Biochemist: The target is the HTH crp-type domain-containing protein from Clostridiales bacterium, possibly just one domain of it. The binder is a minibinder of 79 residues.
Target sequence: MPAQHLKKMLKNEIHALQSDLFLGFNPDEIDNILSRTCSCRRKFSKNVDIFSPGEVICHTGMILSGNIDVQFSGFSGKEELVVREAPGELIGQAFSLTKTENSFIHFRSVGDTEILFMNLDLLFSKPEIDPILGKLSVNLMRILAATNIQLNKKICLLTQKSLRDKLLLFFEEGATEGPEGKTCRLTLTREELASYVSAERSSVCRELGRMQDDGCIRLVGKKVILATG
Starting binder: MTIEEAFKRFEKLLESARKSDDPDAERIFAEALKEIAELFAELFKEHGVGGDVRLFRRLLRELAKRQVKLEEELHRKAQ

Modelled complex:
């Protein structure tokens, strides 16, 4: 497919994603941003690093299709899954904006994945902010603020003294009021939950059983019902 | 509140967070960042254009620096 044809379809494809970065933008405004950021799109096979430890990340990526696992590398040889990013979500924005070397994070494709790369620093090359840059800056502030909040919540979770307290905090943070009381829909597998709380899968499974036996929680399918308390 | 006043409030908040060893300071800072982002959203809605690009770039860069710092801390605690 000719590169020009592919580029013309890109603005509509991105608009359809309803990315938080482009919230409130029409396709022509998105195309303006793509032109101003020297953007390009690339395809990746499954299980490859988009960005690797030791790399200076100069561009922000947006997932057009597929998923990206954000994984910490460690000396034990066990990689820790931090988050799975979906289409419309960003990777590498914090490193690209700061020019900080990424010393420990893999941004790895799960399946076949396509990424839009953008150099967001180019938007700030002129001294005056225009309406497109202003709106984009607010959207980026919201994304960074939300990410900071989520990272702080996870750090707080990992400082809990016991596995039970970690699990209770996780469920409480995900809970909403409903007819059965406070409930959390658990979308993570036991392996993913264990990775999230930095524990062994077997320990998480045993503790969930004990918590249910003790009446702290009740598990009904994918629902976790919290005891009042 | 003007855009310049909002940036001054943000800078003061950043300075307080840098000096604090209090575990709750990071959470309070993160919630304040959410409030500041909403404040800027309202200011842009009312006026359509605003502010010196240097101030926005600085704000975004400071938020990004905090993300990197938090990721490093999380990495240490996950080990």
């Amino acid at each position: 497919m000719p590169a020009q044809h592919l580029k013309k379809m890109l603005k509509n494809e991105i608009h359809a994603l309803q990315s938080d970065l482009f919230l409130g933008f029409n396709p022509d405004e998105i195309d303006n941003i793509l032109s101003r950021t020297c953007s390009c799109r690339r395809k990746f096979s499954k299980n490859v690093d988009i960005f690797s430890p030791g790399e200076v990340i100069c561009h922000t990526g947006m997932i057009l299709s597929g998923n990206i696992d954000v994984q910490f590398s460690g000396f034990s040889g066990k990689e820790e899954l931090v988050v799975r990013e979906a289409p419309g979500e960003l990777i590498g924005q914090a490193f690209s904006l700061t020019k900080t070397e990424n010393s420990f994070i893999h941004f790895r494709s799960v399946g076949d994945t396509e990424i839009l790369f953008m150099n967001l620093d180019l938007l700030f090359s002129k001294p005056e902010i225009d309406p497109i840059l202003g709106k984009l800056s607010v959207n980026l502030m919201r994304i960074l603020a939300a990410t900071n909040i989520q990272l702080n919540k996870k750090i707080c979770l990992l400082t809990q003294k016991s596995l039970r307290d970690k699990l209770l905090l996780f469920f409480e943070e995900g809970a909403t009021e409903g007819p059965e009381g406070k409930t959390c829909r658990l979308t993570l597998t036991r392996e993913e939950l264990a990775s999230y709380v930095s524990a062994e899968r077997s320990s998480v499974c045993r503790e969930l059983g004990r918590m249910q036996d003790d009446g702290c929680i009740r598990l009904v399918g994918k629902k976790v019902i919290l005891a009042t308390g | 509140m003007t855009i310049e006043e909002a940036f001054k409030r943000f800078e003061k908040l950043l300075e307080s967070a840098r000096k604090s060893d209090d575990p709750d300071a990071e959470r309070i800072f993160a919630e304040a960042l959410k409030e500041i982002a909403e404040l800027f959203a309202e200011l842009f809605k009312e006026h359509g254009v605003g502010g010196d690009v240097r101030l926005f770039r600085r704000l975004l860069r400071e938020l990004a620096k905090r993300q990197v710092k938090l990721e490093e801390e999380l990495h240490r605690k996950a080990q």
Where does the binder sit?

Structural biologist: Mostly on target helices. The binder lays its helices 2 and 3 across a surface that includes F124, S137, V138, M141, L144, A145, N148, L151 and I155, with F72, F104 and I105 at one edge. Much of that surface is greasy, but it has polar and charged points too, such as R142 and N148. In the starting model, binder L60 and L63 lie against M141, binder L74 reaches F72, I155 and L158, and binder E38 forms a salt bridge with target R142. Every structure and every outcome here is computed, not measured: a structure prediction model scores the interface, and the effect of each sequence change is inferred from that score.

Biochemist: Start with helix 3 of the binder. L59 touches target M141, and A64 touches A94 and L97. What does the double substitution L59V plus A64L do?

Structural biologist: Predicted affinity increases, so this variant becomes the current lead. V59 still touches M141. L64 keeps A94 and L97 and adds Q93, F124 and L144. A likely reason is that leucine covers more apolar surface than alanine does, though the two substitutions came together and the gain can't be assigned to either one.

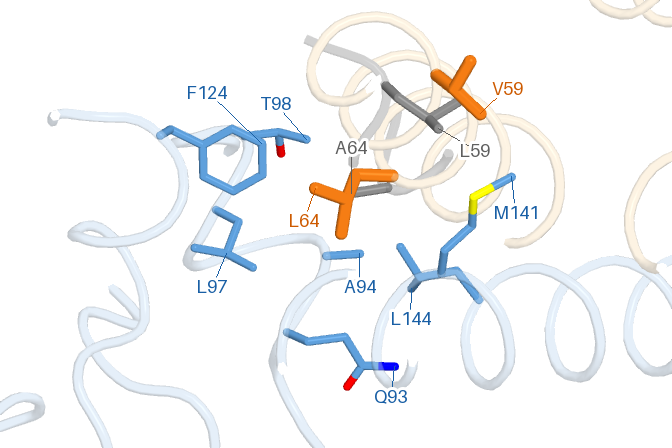
L59V and A64L beside target residues including Q93, A94, L97, F124, M141 and L144, with the old side chains in gray, the new ones in orange and the target's residues in blue. Throughout, dashed lines are the polar contacts of just the one model drawn; the text follows the consensus of the predictions, so the two can differ.

Biochemist: On that lead, R57 hydrogen-bonds to the backbone of target L123 and K126 and lies on F124 and I129, while E71 touches F104, I105 and L151. Consider R57V with E71R.

Structural biologist: The predicted effect is negative, and the current lead stays. V57 keeps only F124, losing both hydrogen bonds, which valine's side chain cannot make. R71 keeps its three neighbors and adds F95. The lost hydrogen bonds may explain the drop, but the charge reversal at 71 could contribute as well.

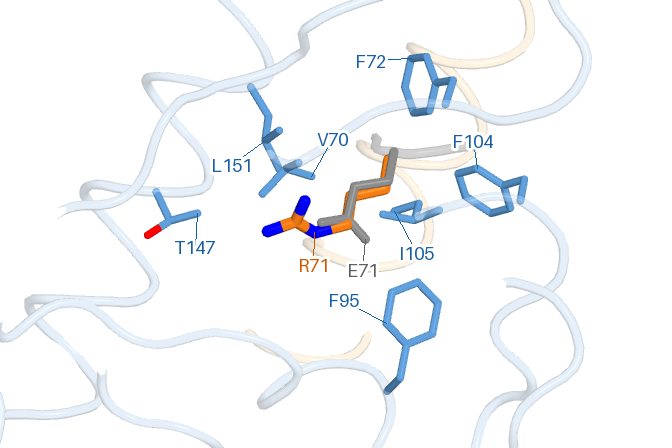
E71R close up, with target residues including F95, F104, I105 and L151.

Biochemist: Now helix 2. E26 touches target N152 near the rim of the interface. What about E26W?

Structural biologist: Predicted affinity is essentially unchanged, so the substitution isn't carried forward. W26 finds no lasting contact with the target, and the touch on N152 goes. A large aromatic side chain probably brings little when it has no target surface to cover.

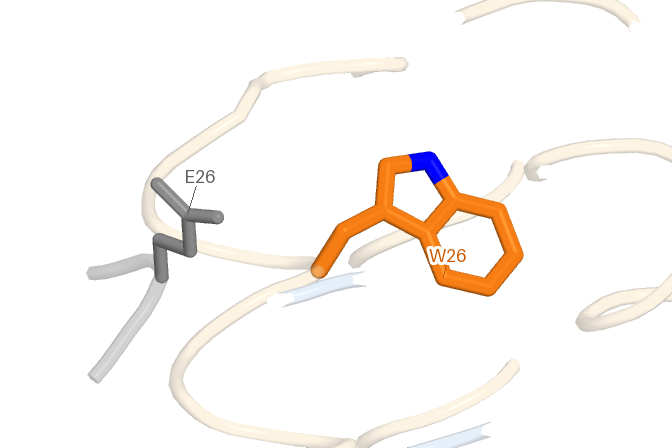
E26W in the new pose with the old binder laid over it; no target residue is close enough to be drawn.

Biochemist: K34, also on helix 2, makes no steady contact with the target in the current lead. Take K34D.

Structural biologist: By the score, this variant is superior, and it becomes the current lead. D34 forms a salt bridge with target R142. Swapping a positive side chain for a negative one near an arginine is the probable source of the gain, and here the substitution stands alone. A few contacts elsewhere shift too: binder A30 lets go of I149, for instance, while F44 picks up I129.

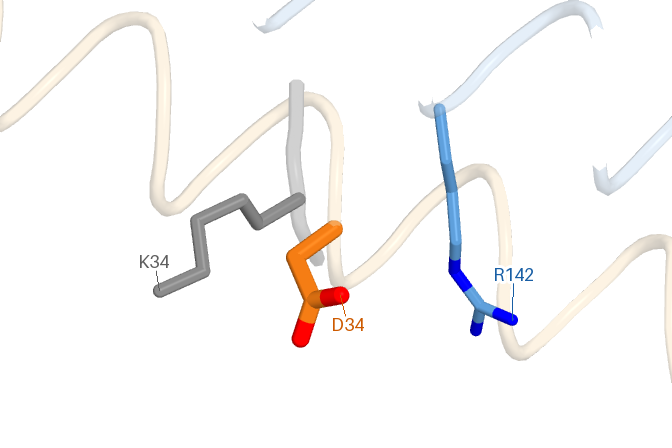
K34D close up, with target residue R142.

Biochemist: F44 now touches target I129, G134 and V138. At the other end of the interface, H75 lies against F72 and F104 and hydrogen-bonds to the backbone of S73. The next variant pairs F44I with H75F.

Structural biologist: Predicted affinity falls by a large margin, and the lead is unchanged. I44 keeps only a faint touch on V138. F75 still covers F72 and F104 but gives up the hydrogen bond to S73. Isoleucine is smaller than phenylalanine and phenylalanine lacks histidine's polar ring, so both changes could plausibly hurt; this pair can't separate them.

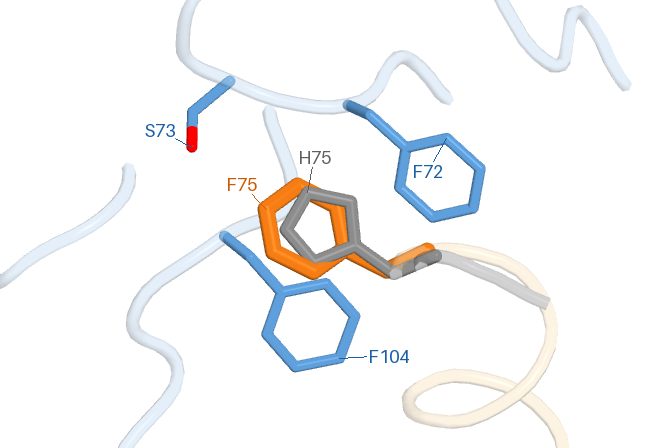
H75F close up, with target residues F72, S73 and F104.

Biochemist: F56 is on helix 3, against target S137, V138 and M141. What follows from F56K?

Structural biologist: The predicted effect is strongly negative, so the current lead holds. K56 touches M141 but loses S137 and V138. The salt bridge between binder D34 and target R142 also disappears from the model. Lysine's charge is probably a poor match for a mostly apolar patch, and this substitution was made alone.

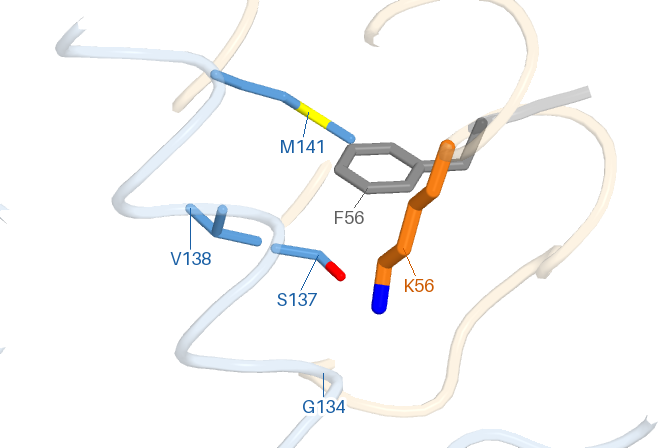
F56K close up, with target residues G134, S137, V138 and M141.

Biochemist: Next comes a pair that adds aromatic rings: L63F and A78Y. L63 sits on target L144, with its backbone hydrogen-bonded to N148. A78 has only a faint touch on E80 and S198.

Structural biologist: This variant is far inferior by the score, and the lead stays put. Yet the contacts grow. F63 keeps L144 and its backbone hydrogen bond, and adds M141 and A145. Y78 reaches F72, E80, L158 and S198, with hydrogen bonds to K154 and to the backbone of L81 and Y196. The contacts don't explain the loss, nor do they show which substitution causes it.

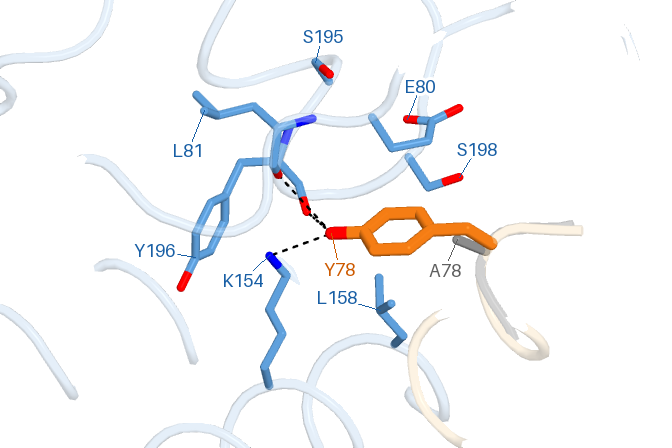
A78Y close up, with target residues including E80, K154, L158, Y196 and S198.

Biochemist: Return to position 59, where V59 now touches target M141. Suppose it becomes threonine, V59T.

Structural biologist: Predicted affinity drops sharply, and V59 is kept. T59 is close to valine in size but carries a hydroxyl, and its touch on M141 becomes marginal. The likeliest reading is that this spot, facing a methionine, prefers a fully apolar side chain.

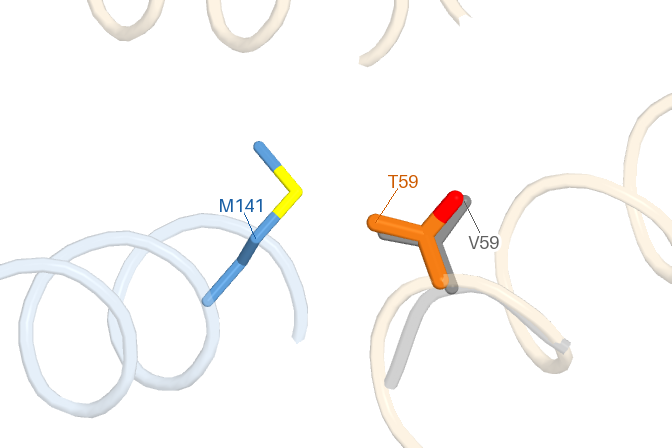
V59T close up, with target residue M141.

Biochemist: I36, on helix 2, also touches M141. Q67, on helix 3, hydrogen-bonds to target Q93 and lies on A94, T147 and L151. Try I36F with Q67V.

Structural biologist: The pair is much worse by prediction, and the current lead remains. F36 still meets M141. V67 keeps A94 and T147 but loses L151 and the hydrogen bond to Q93, which an apolar valine side chain can't replace. That loss may matter, but the larger ring at 36 is an equally open suspect.

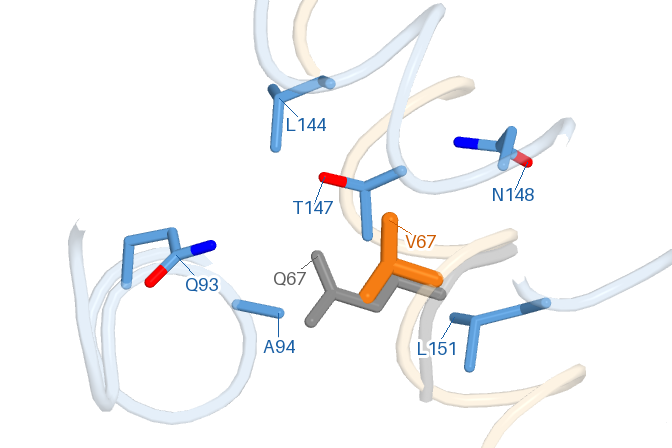
Q67V close up, with target residues including Q93, A94, T147 and L151.

Biochemist: V53, near the start of helix 3, barely reaches target P127 and I129. Farther along, E72 touches F104. The variant is V53S plus E72M.

Structural biologist: Predicted affinity decreases, and the lead is retained. S53 touches I129, and M72 stays on F104, so the contact pattern hardly changes and gives no clear reason. One possibility is that serine suits this apolar edge less well than valine, but the two substitutions aren't separated.

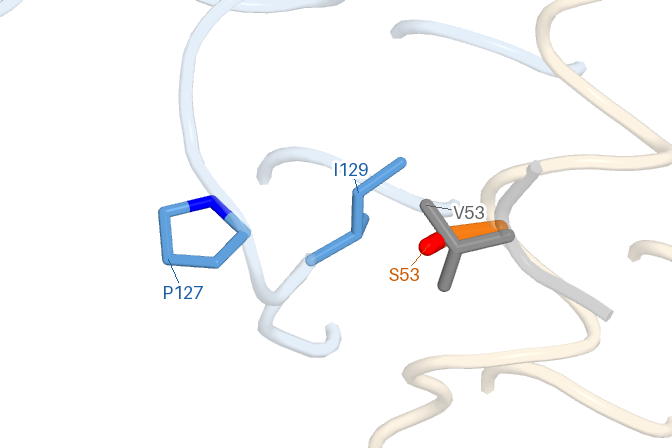
V53S close up, with target residues P127 and I129.

Biochemist: A37 is a small residue on helix 2, next to target M141 and R142. What does the bulkier A37L do?

Structural biologist: Predicted affinity falls steeply; A37 stays. L37 keeps M141 and gains A145, but it loses R142, and neighboring I36 loses its own contact with M141. The added bulk probably crowds a tight spot. Unlike position 64, this one gets no benefit from a larger apolar side chain.

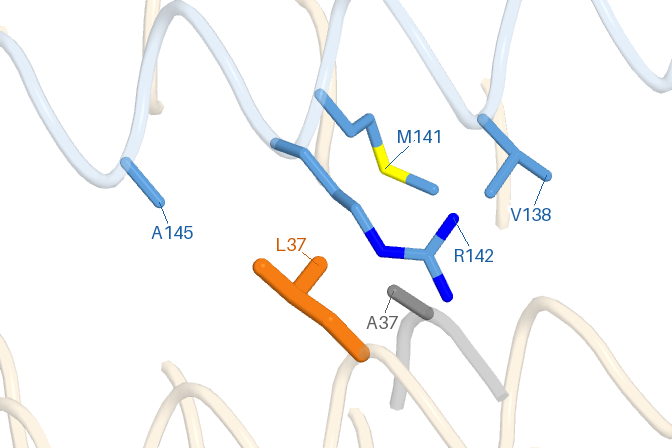
A37L close up, with target residues V138, M141, R142 and A145.

Biochemist: F44I comes up again, this time with L74N. L74 lies on target F72, K154, I155 and L158.

Structural biologist: The predicted effect is heavily negative, and the lead doesn't change. I44 keeps G134 but loses I129 and V138. N74 loses L158, and its new hydrogen bond to the backbone of L151 doesn't rescue the score. A polar asparagine is probably a weak substitute for leucine in this greasy pocket. Both variants with F44I fare badly, but each has a partner, so isoleucine's own effect remains unproven.

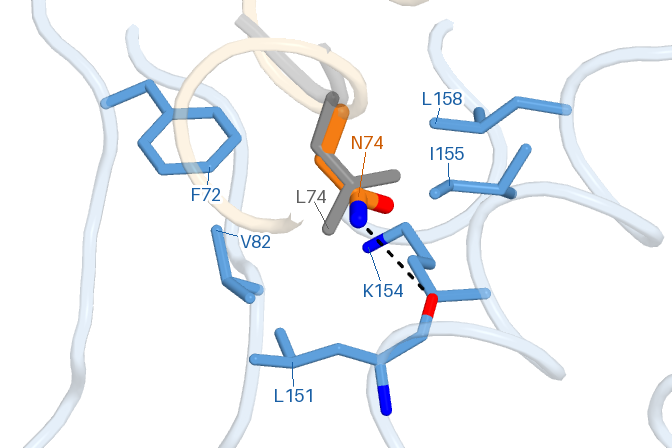
L74N close up, with target residues including F72, L151, K154, I155 and L158.

Biochemist: Two charge reversals on helix 3: R61E and E72K. R61 touches target F124, and E72 touches F104.

Structural biologist: The variant is inferior by the score, and the current lead stands. Both new side chains keep their old contacts, so the contact list doesn't say why. The original charges may suit the surroundings better, but that is only a guess, and either substitution could be responsible.

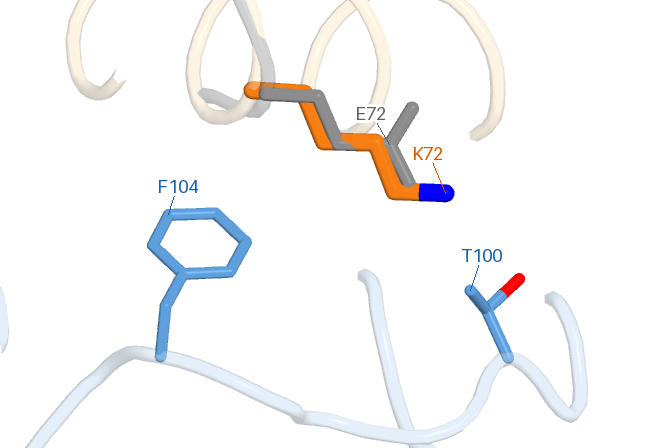
E72K close up, with target residues T100 and F104.

Biochemist: K65 just grazes target T98, while L70 is set among N148, L151 and I155. Consider K65V with L70E.

Structural biologist: Predicted affinity collapses, and the lead is unaffected. The model no longer places this binder reliably on the target, so there are no new contacts worth reading. Putting a charged glutamate where leucine meets L151 and I155 is a plausible cause, though K65V came along with it.

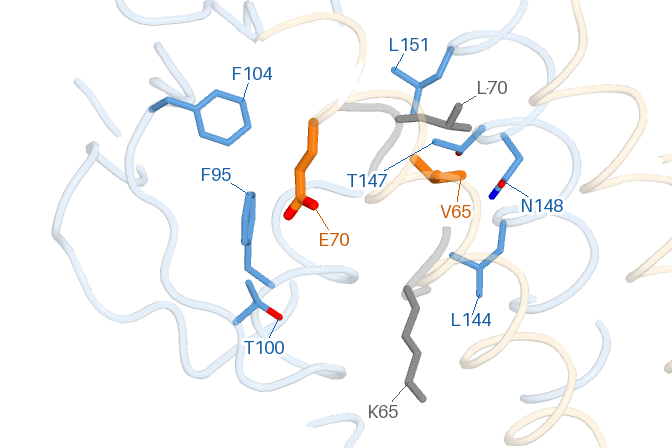
K65V and L70E, with the variant laid onto the earlier design's pose, near target residues including T147, N148 and L151.

Biochemist: Position 44 once more, now on its own: F44E, where phenylalanine touches target I129, G134 and V138.

Structural biologist: The predicted loss is large, and F44 is kept. E44 has no steady contact with the target, and binder I36 and A37 lose contacts nearby. A charged side chain likely can't replace an aromatic one against I129 and V138. With no partner substitution, this result ties the loss to position 44 directly.

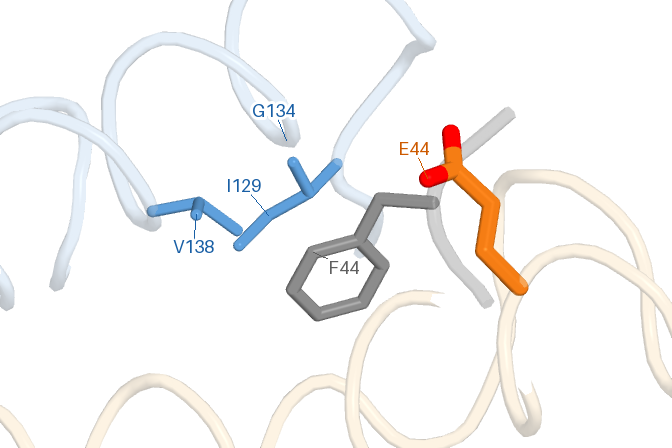
F44E close up, with target residues I129, G134 and V138.

Biochemist: Which design is best overall, then?

Structural biologist: The one carrying L59V, A64L and K34D, which is predicted to be far better than the start.
Final binder: MTIEEAFKRFEKLLESARKSDDPDAERIFAEALDEIAELFAELFKEHGVGGDVRLFRRVLRELLKRQVKLEEELHRKAQ

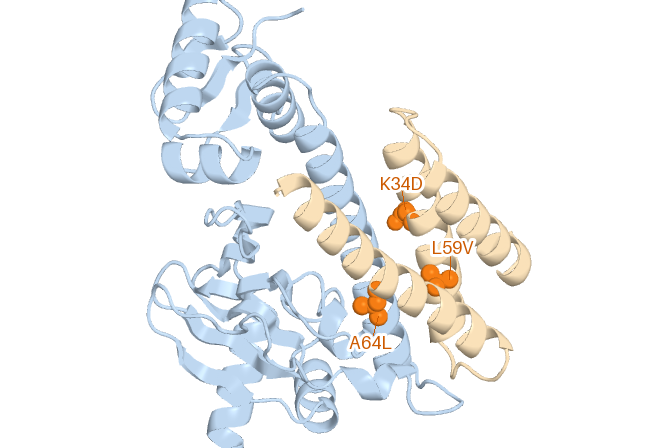
The whole final complex, with the target in pale blue, the binder in pale orange and the side chains that differ from the start as orange spheres.

Biochemist: What does this target want from a binder?

Structural biologist: The predictions favor an apolar core flanked by well-placed polar groups. The firmest lessons come from single substitutions. Keep an aromatic F44 against I129, G134 and V138, and F56 against S137, V138 and M141; a charge at either is costly. Facing M141, position 59 favors valine over threonine, and position 37 favors a small alanine over leucine. Position 34 favors a negative charge to pair with R142.

Other lessons are less certain because edits came together. Leucine at 64 looks helpful, filling space by A94, L97 and L144. Leucines at 70 and 74 look well suited to the patch around L151, I155 and L158, where polar or charged replacements appear in poor variants. R57, Q67 and H75 seem worth keeping for their hydrogen bonds to the L123 and K126 backbone, to Q93, and to the S73 backbone.

Avoid charge in the greasy center and bulk where the fit is tight. Nor should contacts simply be counted: the variant with L63F and A78Y gains many and is still predicted to be much worse. Whether any of these designs really binds remains unknown.